Mutating a nanobody against a Bacillota glyoxalase

The target was a glyoxalase from Bacillota, or possibly one domain of it: MYKYDDMCLKAFLENQLQLFDEKVAETPEEADEFLDDVMAVVVDTLEDVRDYFEEAGMDTSDMSGDELKEASEVFHLPDGRYLIVEG

The starting nanobody, numbered sequentially along its chain, was: QLQLVESGGGLVQAGGSLRLSCTASGSPNYMGWFRQGPGKEREFVAVINVRTGTTYYVDSVKGRFTISRDNAKNTLYLQMNSLKSEDTAVYYCAATTDSDFADNRYWGKGTRVTVSS

Modelled complex:
């Protein structure tokens, strides 16, 4: 009974070193618990990613879509969604 | 530049099985499958990270479809079991040489799968 779907869990497990110096999760269960603890969000579009960062207080007016995708907090999922994780 | 050639589509009865193949001409980092049903947008089905072997599936096919790859033949497979009428679609092979499957994808011409009840 995971809060995050399998795609999110696998993508985080595979790419977490993008954001952290060492692994914070090694199993789907650990990944689900970690993502829930940090209140990670899944959004559908790049514009939603921009909105997320602006709601958090970042001025994104000068950032291109590619720059948003390259943020360490942003995990681009294979189906086109985005998982945003705060470090 | 990658070239992708799909095969294996056809007509199959519900509950049946079918295996799709896709041969790549280069050395992709990711290979996967998308599908487009009648009147629908193309949707993600499955992908494999060629380097790590990690697989990803859309929920609607999990447990029924298996993606795999033969590295020696540079060939991607999609084994489709327990087929349902809603699996009817043109299936496209996709691949990229980038570190992110969502970027700069190459596409095959597609192979049609029709599931009759």
């Amino acid at each position: 009974m995971y809060k995050y779907d399998d795609m999110c869990l696998k993508a985080f497990l595979e790419n977490q070193l993008q954001l952290f110096d060492e692994k914070v999760a090694e199993t789907p269960e650990e990944a689900d618990e970690f993502l829930d603890d940090v209140m990670a969000v899944v959004v559908d579009t790049l514009e939603d990613v921009r909105d997320y960062f602006e709601e958090a207080g970042m001025d994104t007016s000068d950032m291109s879509g590619d720059e948003l995708k390259e943020a360490s907090e942003v995990f681009h999922l294979p189906d086109g969604r985005y998982l945003i994780v705060e470090g | 530049q990658l070239q992708l050639v799909e095969s294996g589509g056809g007509l199959v009865q519900a509950g049946g099985s079918l295996r799709l193949s896709c041969t790549a001409s280069g050395s992709p980092n990711y290979m996967g499958w998308f599908r487009q049903g009648p009147g629908k947008e193309r949707e993600f089905v499955a992908v494999i990270n060629v380097r790590t072997g990690t697989t990803y599936y859309v929920d609607s096919v999990k447990g029924r479809f298996t993606i795999s790859r033969d590295n020696a033949k540079n060939t991607l497979y999609l084994q489709m079991n327990s087929l349902k009428s809603e699996d009817t679609a043109v299936y496209y092979c996709a691949a990229t040489t980038d570190s992110d499957f969502a970027d700069n994808r190459y596409w095959g011409k597609g192979t049609r799968v029709t599931v009759s009840s």

All structures and outcomes here were computed, and none was measured in an assay.

The first variant changed binder Thr54 to Val. The starting design had no reliable placement on the target, so the threonine's contacts were unknown. In the prediction, the variant looked like neither a better nor a worse binder than the start, which remained the running best. Val54 lay against target Glu14, to no evident advantage.

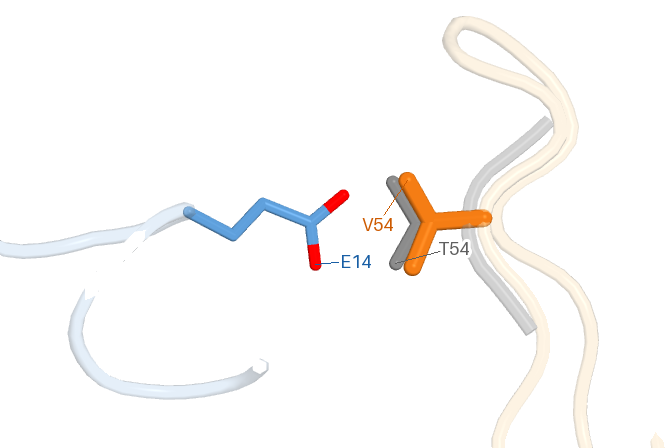
Thr54 to Val beside target Glu14, with the old side chain gray, the new one orange and target residues blue. The close-ups each come from a single predicted structure, whose polar contacts are dashed; the discussion ignores those that don't recur across predictions.

Binder Thr52 to Leu was tried together with Ala102 to Gly, again without known contacts for the old residues. The predicted outcome was a looser binder, and the running best was unchanged. This variant could not be placed reliably either, so contacts offered no explanation.

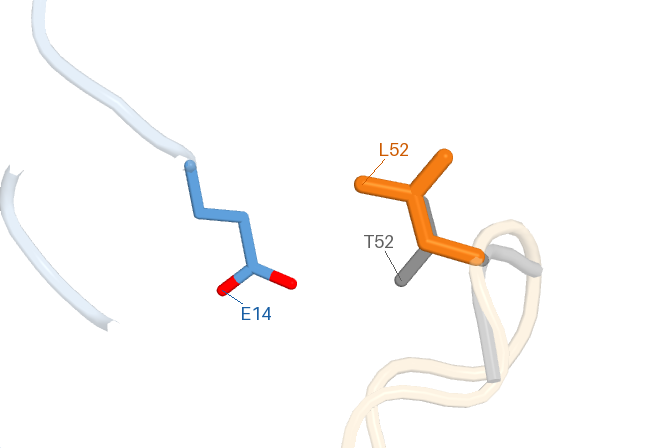
Thr52 to Leu, with target Glu14.

Binder Ala102 to Gly was then made alone, from the same unplaced start. It pushed predicted binding upward and became the running best. Gly102 only grazed target His76, so the benefit may have come from removing a methyl group or freeing the backbone. The comparison also implicated Leu52 in the preceding loss.

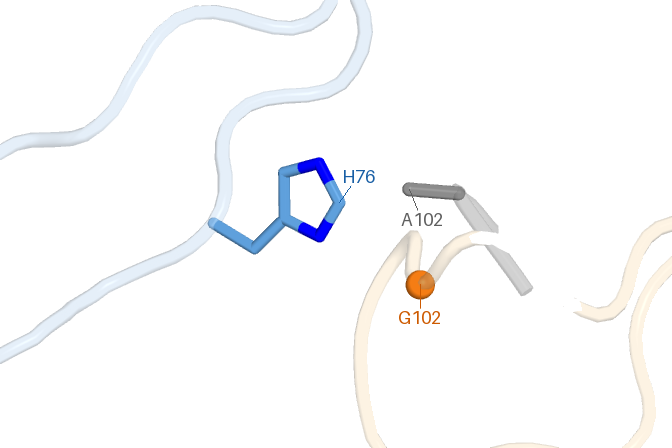
Ala102 to Gly, with target His76.

Binder Asp103 to Tyr replaced a residue that rested against target Lys69 and formed a salt bridge with it. Predicted binding deteriorated sharply, and the mutation was dropped. The variant had no dependable pose, plausibly because a bulky, neutral ring could not replace the carboxylate's pairing with lysine.

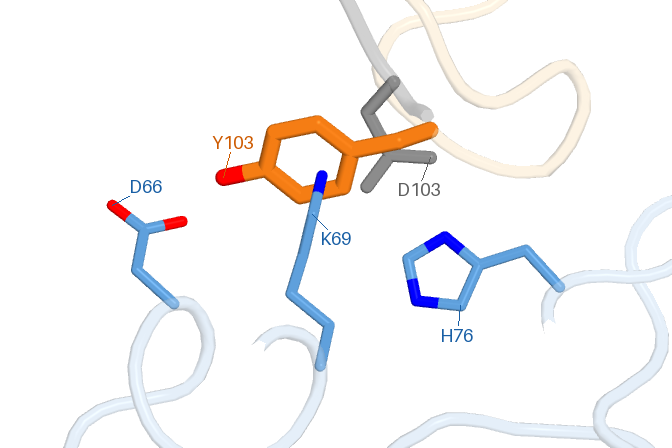
Asp103 to Tyr, with target Asp66, Lys69 and His76.

Binder Tyr56 to Ile altered a residue that touched target Met7, Lys10, Ala11, Glu14 and Pro78 and hydrogen bonded to Glu14. With isoleucine swapped in, the design ended up a weaker predicted binder and was set aside. Its placement became uncertain, suggesting that this version of the interface relied on the tyrosine's reach or hydroxyl group.

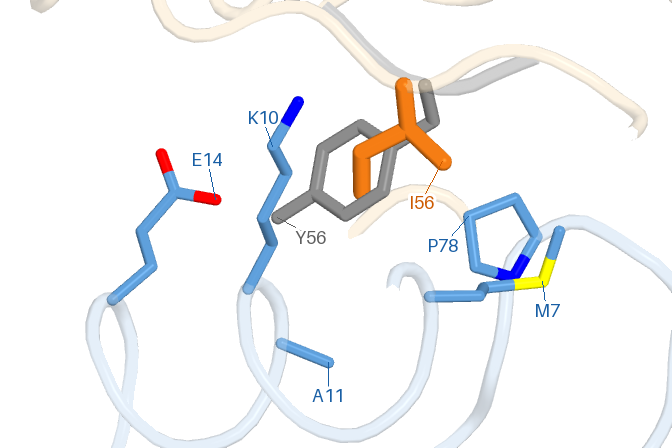
Tyr56 to Ile, with target Met7, Lys10, Ala11, Glu14 and Pro78.

The next variant combined binder Tyr56 to His, Ser99 to His and Gly102 to His. In contrast to the tyrosine's broad contact, Ser99 had only brushed target Asn15, and Gly102 target His76. The modelled variant looked like a much worse binder than the running best and was discarded. No clear pose emerged, and the loss could not be assigned to any one histidine.

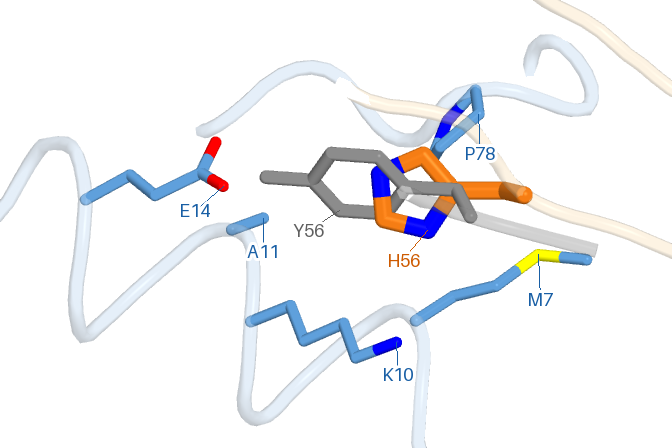
Tyr56 to His, with target Met7, Lys10, Ala11, Glu14 and Pro78.

Binder Ser99 to Asn was paired with Phe101 to Leu. The serine had lightly touched target Asn15, while the phenylalanine had lain against target Leu77 and Pro78. The prediction was for a far looser binder, and the running best stood. Without a trustworthy pose, the cause remained unclear.

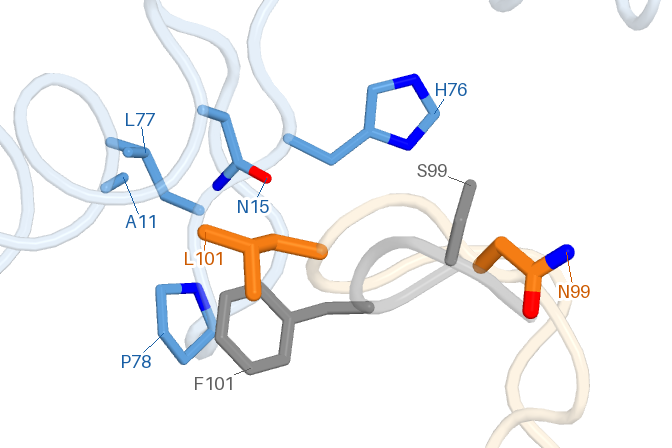
Phe101 to Leu and Ser99 to Asn, with target Ala11, Asn15, His76, Leu77 and Pro78.

Binder Asp100 to Tyr changed a residue in marginal contact with target His76. It moved predicted binding essentially nowhere and was not kept. The tyrosine settled against His76, but the closer contact apparently brought no net benefit.

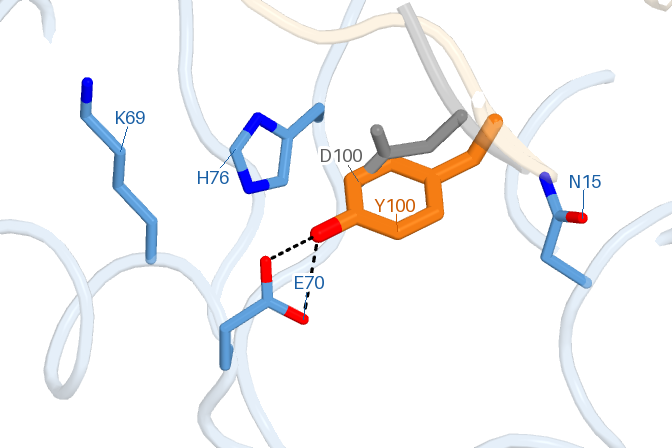
Asp100 to Tyr, with target Asn15, Lys69, Glu70 and His76.

Binder Ser99 to Asn and Phe101 to Leu were tried again, joined by Thr55 to Glu. Thr55 had hydrogen bonded through its backbone to target Lys10. Predicted binding improved greatly, and all three mutations entered the running best. Glu55 kept the backbone bond. Asn99 met target Asn15 with packing and a hydrogen bond, as suits two amides. Leu101 lay against target Pro78 and made a backbone-to-backbone hydrogen bond with target His76. Elsewhere, binder Tyr30 gained a hydrogen bond to target Asn15, binder Tyr56 one to the backbone of target Lys10, and binder Asp100 a salt bridge with target Lys69.

Only Glu55 separated this variant from the earlier Asn99 and Leu101 pair, so it made the difference in this combination, although its unchanged contact did not show why. Attraction between its negative charge and target Lys10 was one possibility.

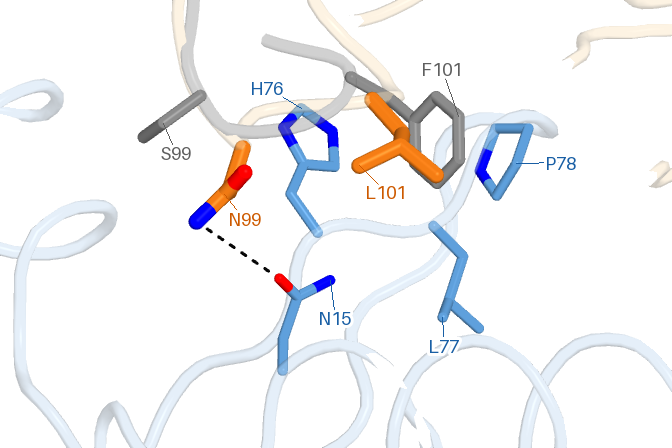
Phe101 to Leu and Ser99 to Asn, with target Asn15, His76, Leu77 and Pro78.

Binder Glu55 to Thr and Leu101 to Phe came together with Arg105 to Gln. Glu55 had bonded to target Lys10 and Leu101 had engaged target His76 and Pro78, while Arg105 had no lasting contact. With these swapped in, the design ended up a much weaker predicted binder and was dropped. Thr55 retained the backbone bond, and Gln105 found no steady partner. Phe101 touched target Leu77 and Pro78 but lacked the His76 bond, and binder Tyr30 and Asn99 lost their hydrogen bonds to target Asn15. The larger ring may have shifted the loop, though its effect was not isolated.

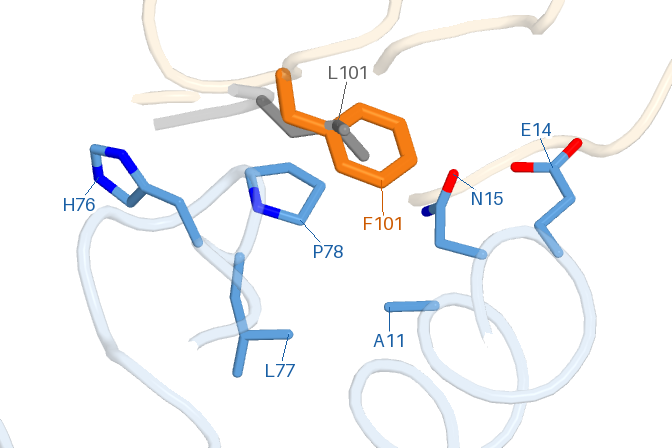
Leu101 to Phe, with target Ala11, Glu14, Asn15, His76, Leu77 and Pro78.

Another variant combined binder Tyr30 to His, Tyr56 to Trp and Gly102 to Ser. Tyr30 had hydrogen bonded to target Glu14 and Asn15, Tyr56 had covered the patch around target Met7 and Pro78, and Gly102 had shared a backbone hydrogen bond with target Leu77. The variant looked like a far worse binder in the prediction, so the running best stayed. It could not be placed with confidence. Shorter reach at 30 or crowding at 56 or 102 could each have contributed.

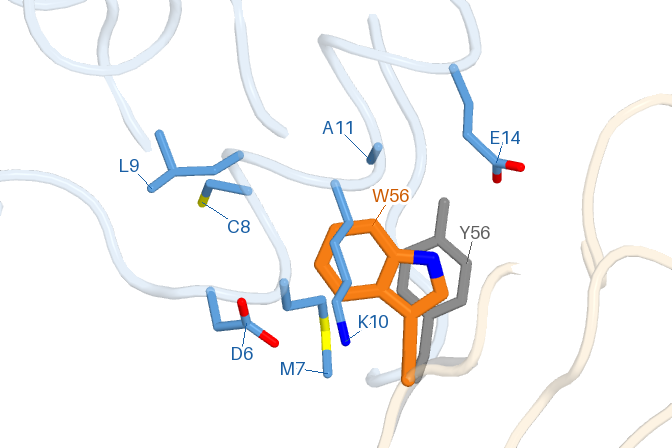
Tyr56 to Trp, laid onto the earlier design's pose, with target Asp6, Met7, Cys8, Leu9, Lys10, Ala11 and Glu14.

Binder Leu101 to Val shortened the residue that touched target Pro78 and bonded to the backbone of target His76. The computed result was a looser binder, and leucine was retained. Val101 still reached Pro78, but the His76 bond disappeared, as did the hydrogen bonds from binder Tyr30 and Asn99 to target Asn15. Valine branches right next to the backbone, which may have disfavored the loop shape supporting those bonds.

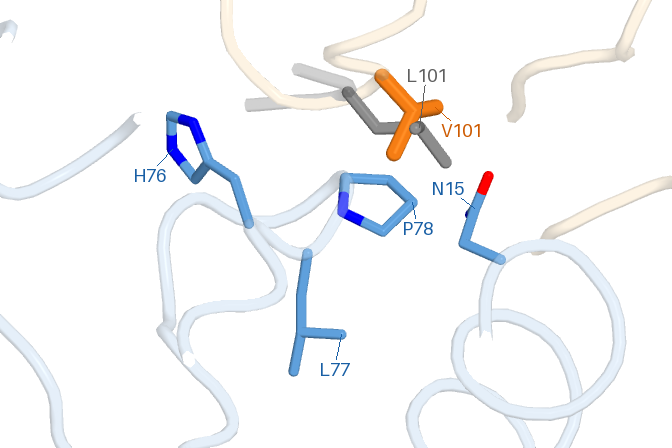
Leu101 to Val, with target Asn15, His76, Leu77 and Pro78.

Binder Tyr30 to Asn and Leu101 to Ile changed, respectively, a partner of target Glu14 and Asn15 and a partner of target His76 and Pro78. The pair pushed predicted binding steeply downward and was not kept. No reliable pose remained. Isoleucine shares valine's early branching, and asparagine is much shorter than tyrosine, so either could have been responsible.

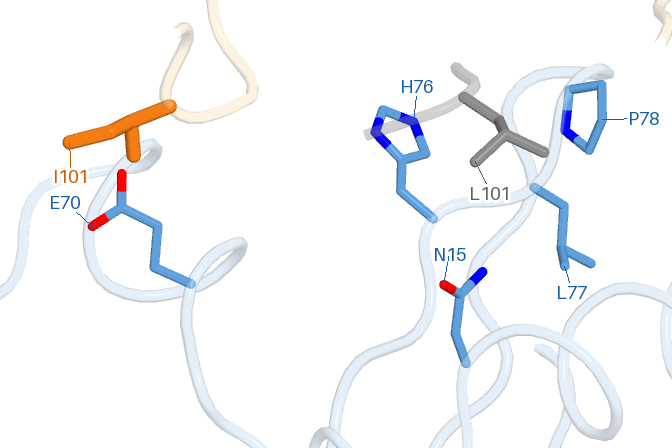
Leu101 to Ile, laid onto the earlier design's pose, with target Asn15, Glu70, His76, Leu77 and Pro78.

Binder Tyr56 to Leu replaced the ring that lay across target Met7, Lys10, Ala11, Glu14 and Pro78, with hydrogen bonds to Glu14 and the Lys10 backbone. Modelled binding deteriorated severely, and the running best stood. The placement was too uncertain to show why, though leucine's shape may have fitted this patch poorly.

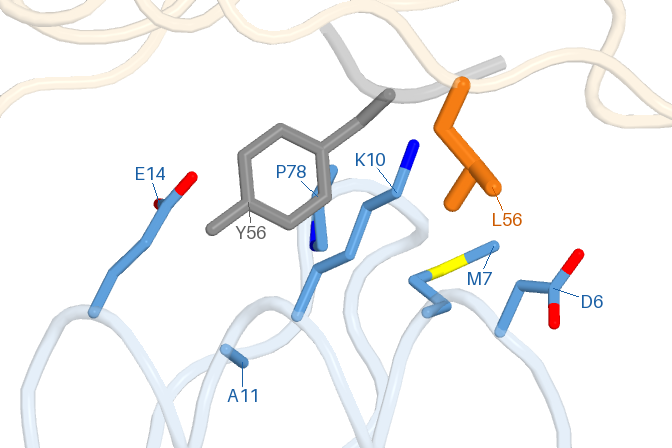
Tyr56 to Leu, with target Asp6, Met7, Lys10, Ala11, Glu14 and Pro78.

Binder Pro28 to Ala altered a residue with no persistent target contact. With alanine swapped in, the design was expected to bind much like the running best, which kept its proline. Ala28 had no regular partner either, consistent with a position that contributed little to the interface.

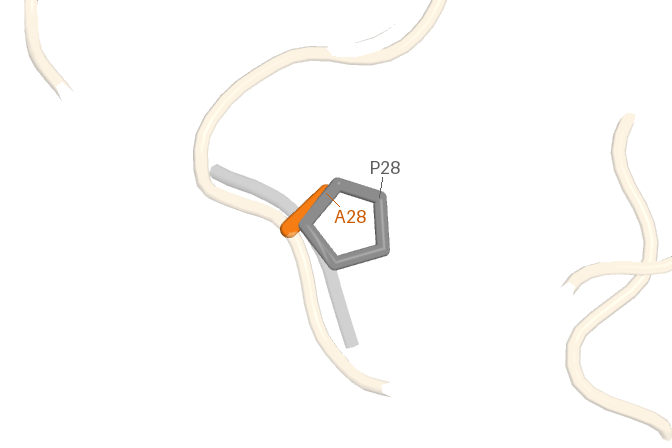
Pro28 to Ala, with no target residue close enough to be drawn.

Binder Tyr56 to Ile was paired with Arg105 to Gln. The tyrosine had made the broad packing and hydrogen bonds described above, while the arginine had no stable contact. The modelled variant looked like a better binder and became the running best. Ile56 rested on target Met7, Lys10 and Pro78 without the tyrosine's hydrogen bonds, and Gln105 remained unengaged. The contacts did not explain the gain, and neither mutation was tested alone in this background. Ile56 had hurt earlier, so perhaps the bonds acquired since then made the tyrosine dispensable. Removing a positive charge might also have suited this acidic target.

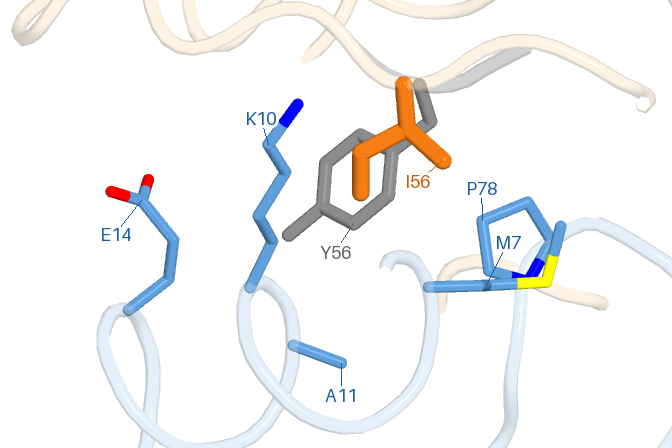
Tyr56 to Ile, with target Met7, Lys10, Ala11, Glu14 and Pro78.

This last variant was the overall best, carrying Thr55 to Glu, Tyr56 to Ile, Ser99 to Asn, Phe101 to Leu, Ala102 to Gly and Arg105 to Gln. It was predicted to bind far better than the start, with moderate confidence in its interface. Its sequence was: QLQLVESGGGLVQAGGSLRLSCTASGSPNYMGWFRQGPGKEREFVAVINVRTGTEIYVDSVKGRFTISRDNAKNTLYLQMNSLKSEDTAVYYCAATTDNDLGDNQYWGKGTRVTVSS

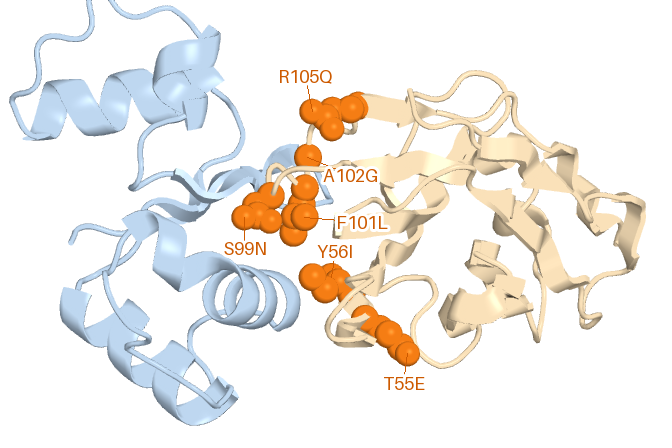
The final complex, with the target pale blue, the binder pale orange and side chains that differ from the start as orange spheres.

For this target, the predictions favored a binder loop that paired backbone to backbone with the strand at target His76 and Leu77, using leucine at 101 and glycine at 102. They favored acidic residues facing target Lys69, especially binder Asp103, whereas position 100 tolerated tyrosine in an earlier background. Along the target helix, the preferred design offered polar partners: binder Tyr30 and Asn99 for target Asn15, and binder Asn49, Thr52 and Thr54 for target Glu14. The Asn99 and Leu101 pair helped only alongside Glu55. Hydrophobic binder residues Phe44, Val47 and Ile56 together covered the patch around target Met7 and Pro78.

The predictions disfavored replacing the charge at binder position 103 with a ring, leucine at 52 or 56, and valine at 101. Variants with shorter residues at 30, larger ones at 102 or isoleucine at 101 also fared poorly, though mostly amid other mutations. At 56 they favored tyrosine, or isoleucine once the surrounding mutations and Gln105 were present.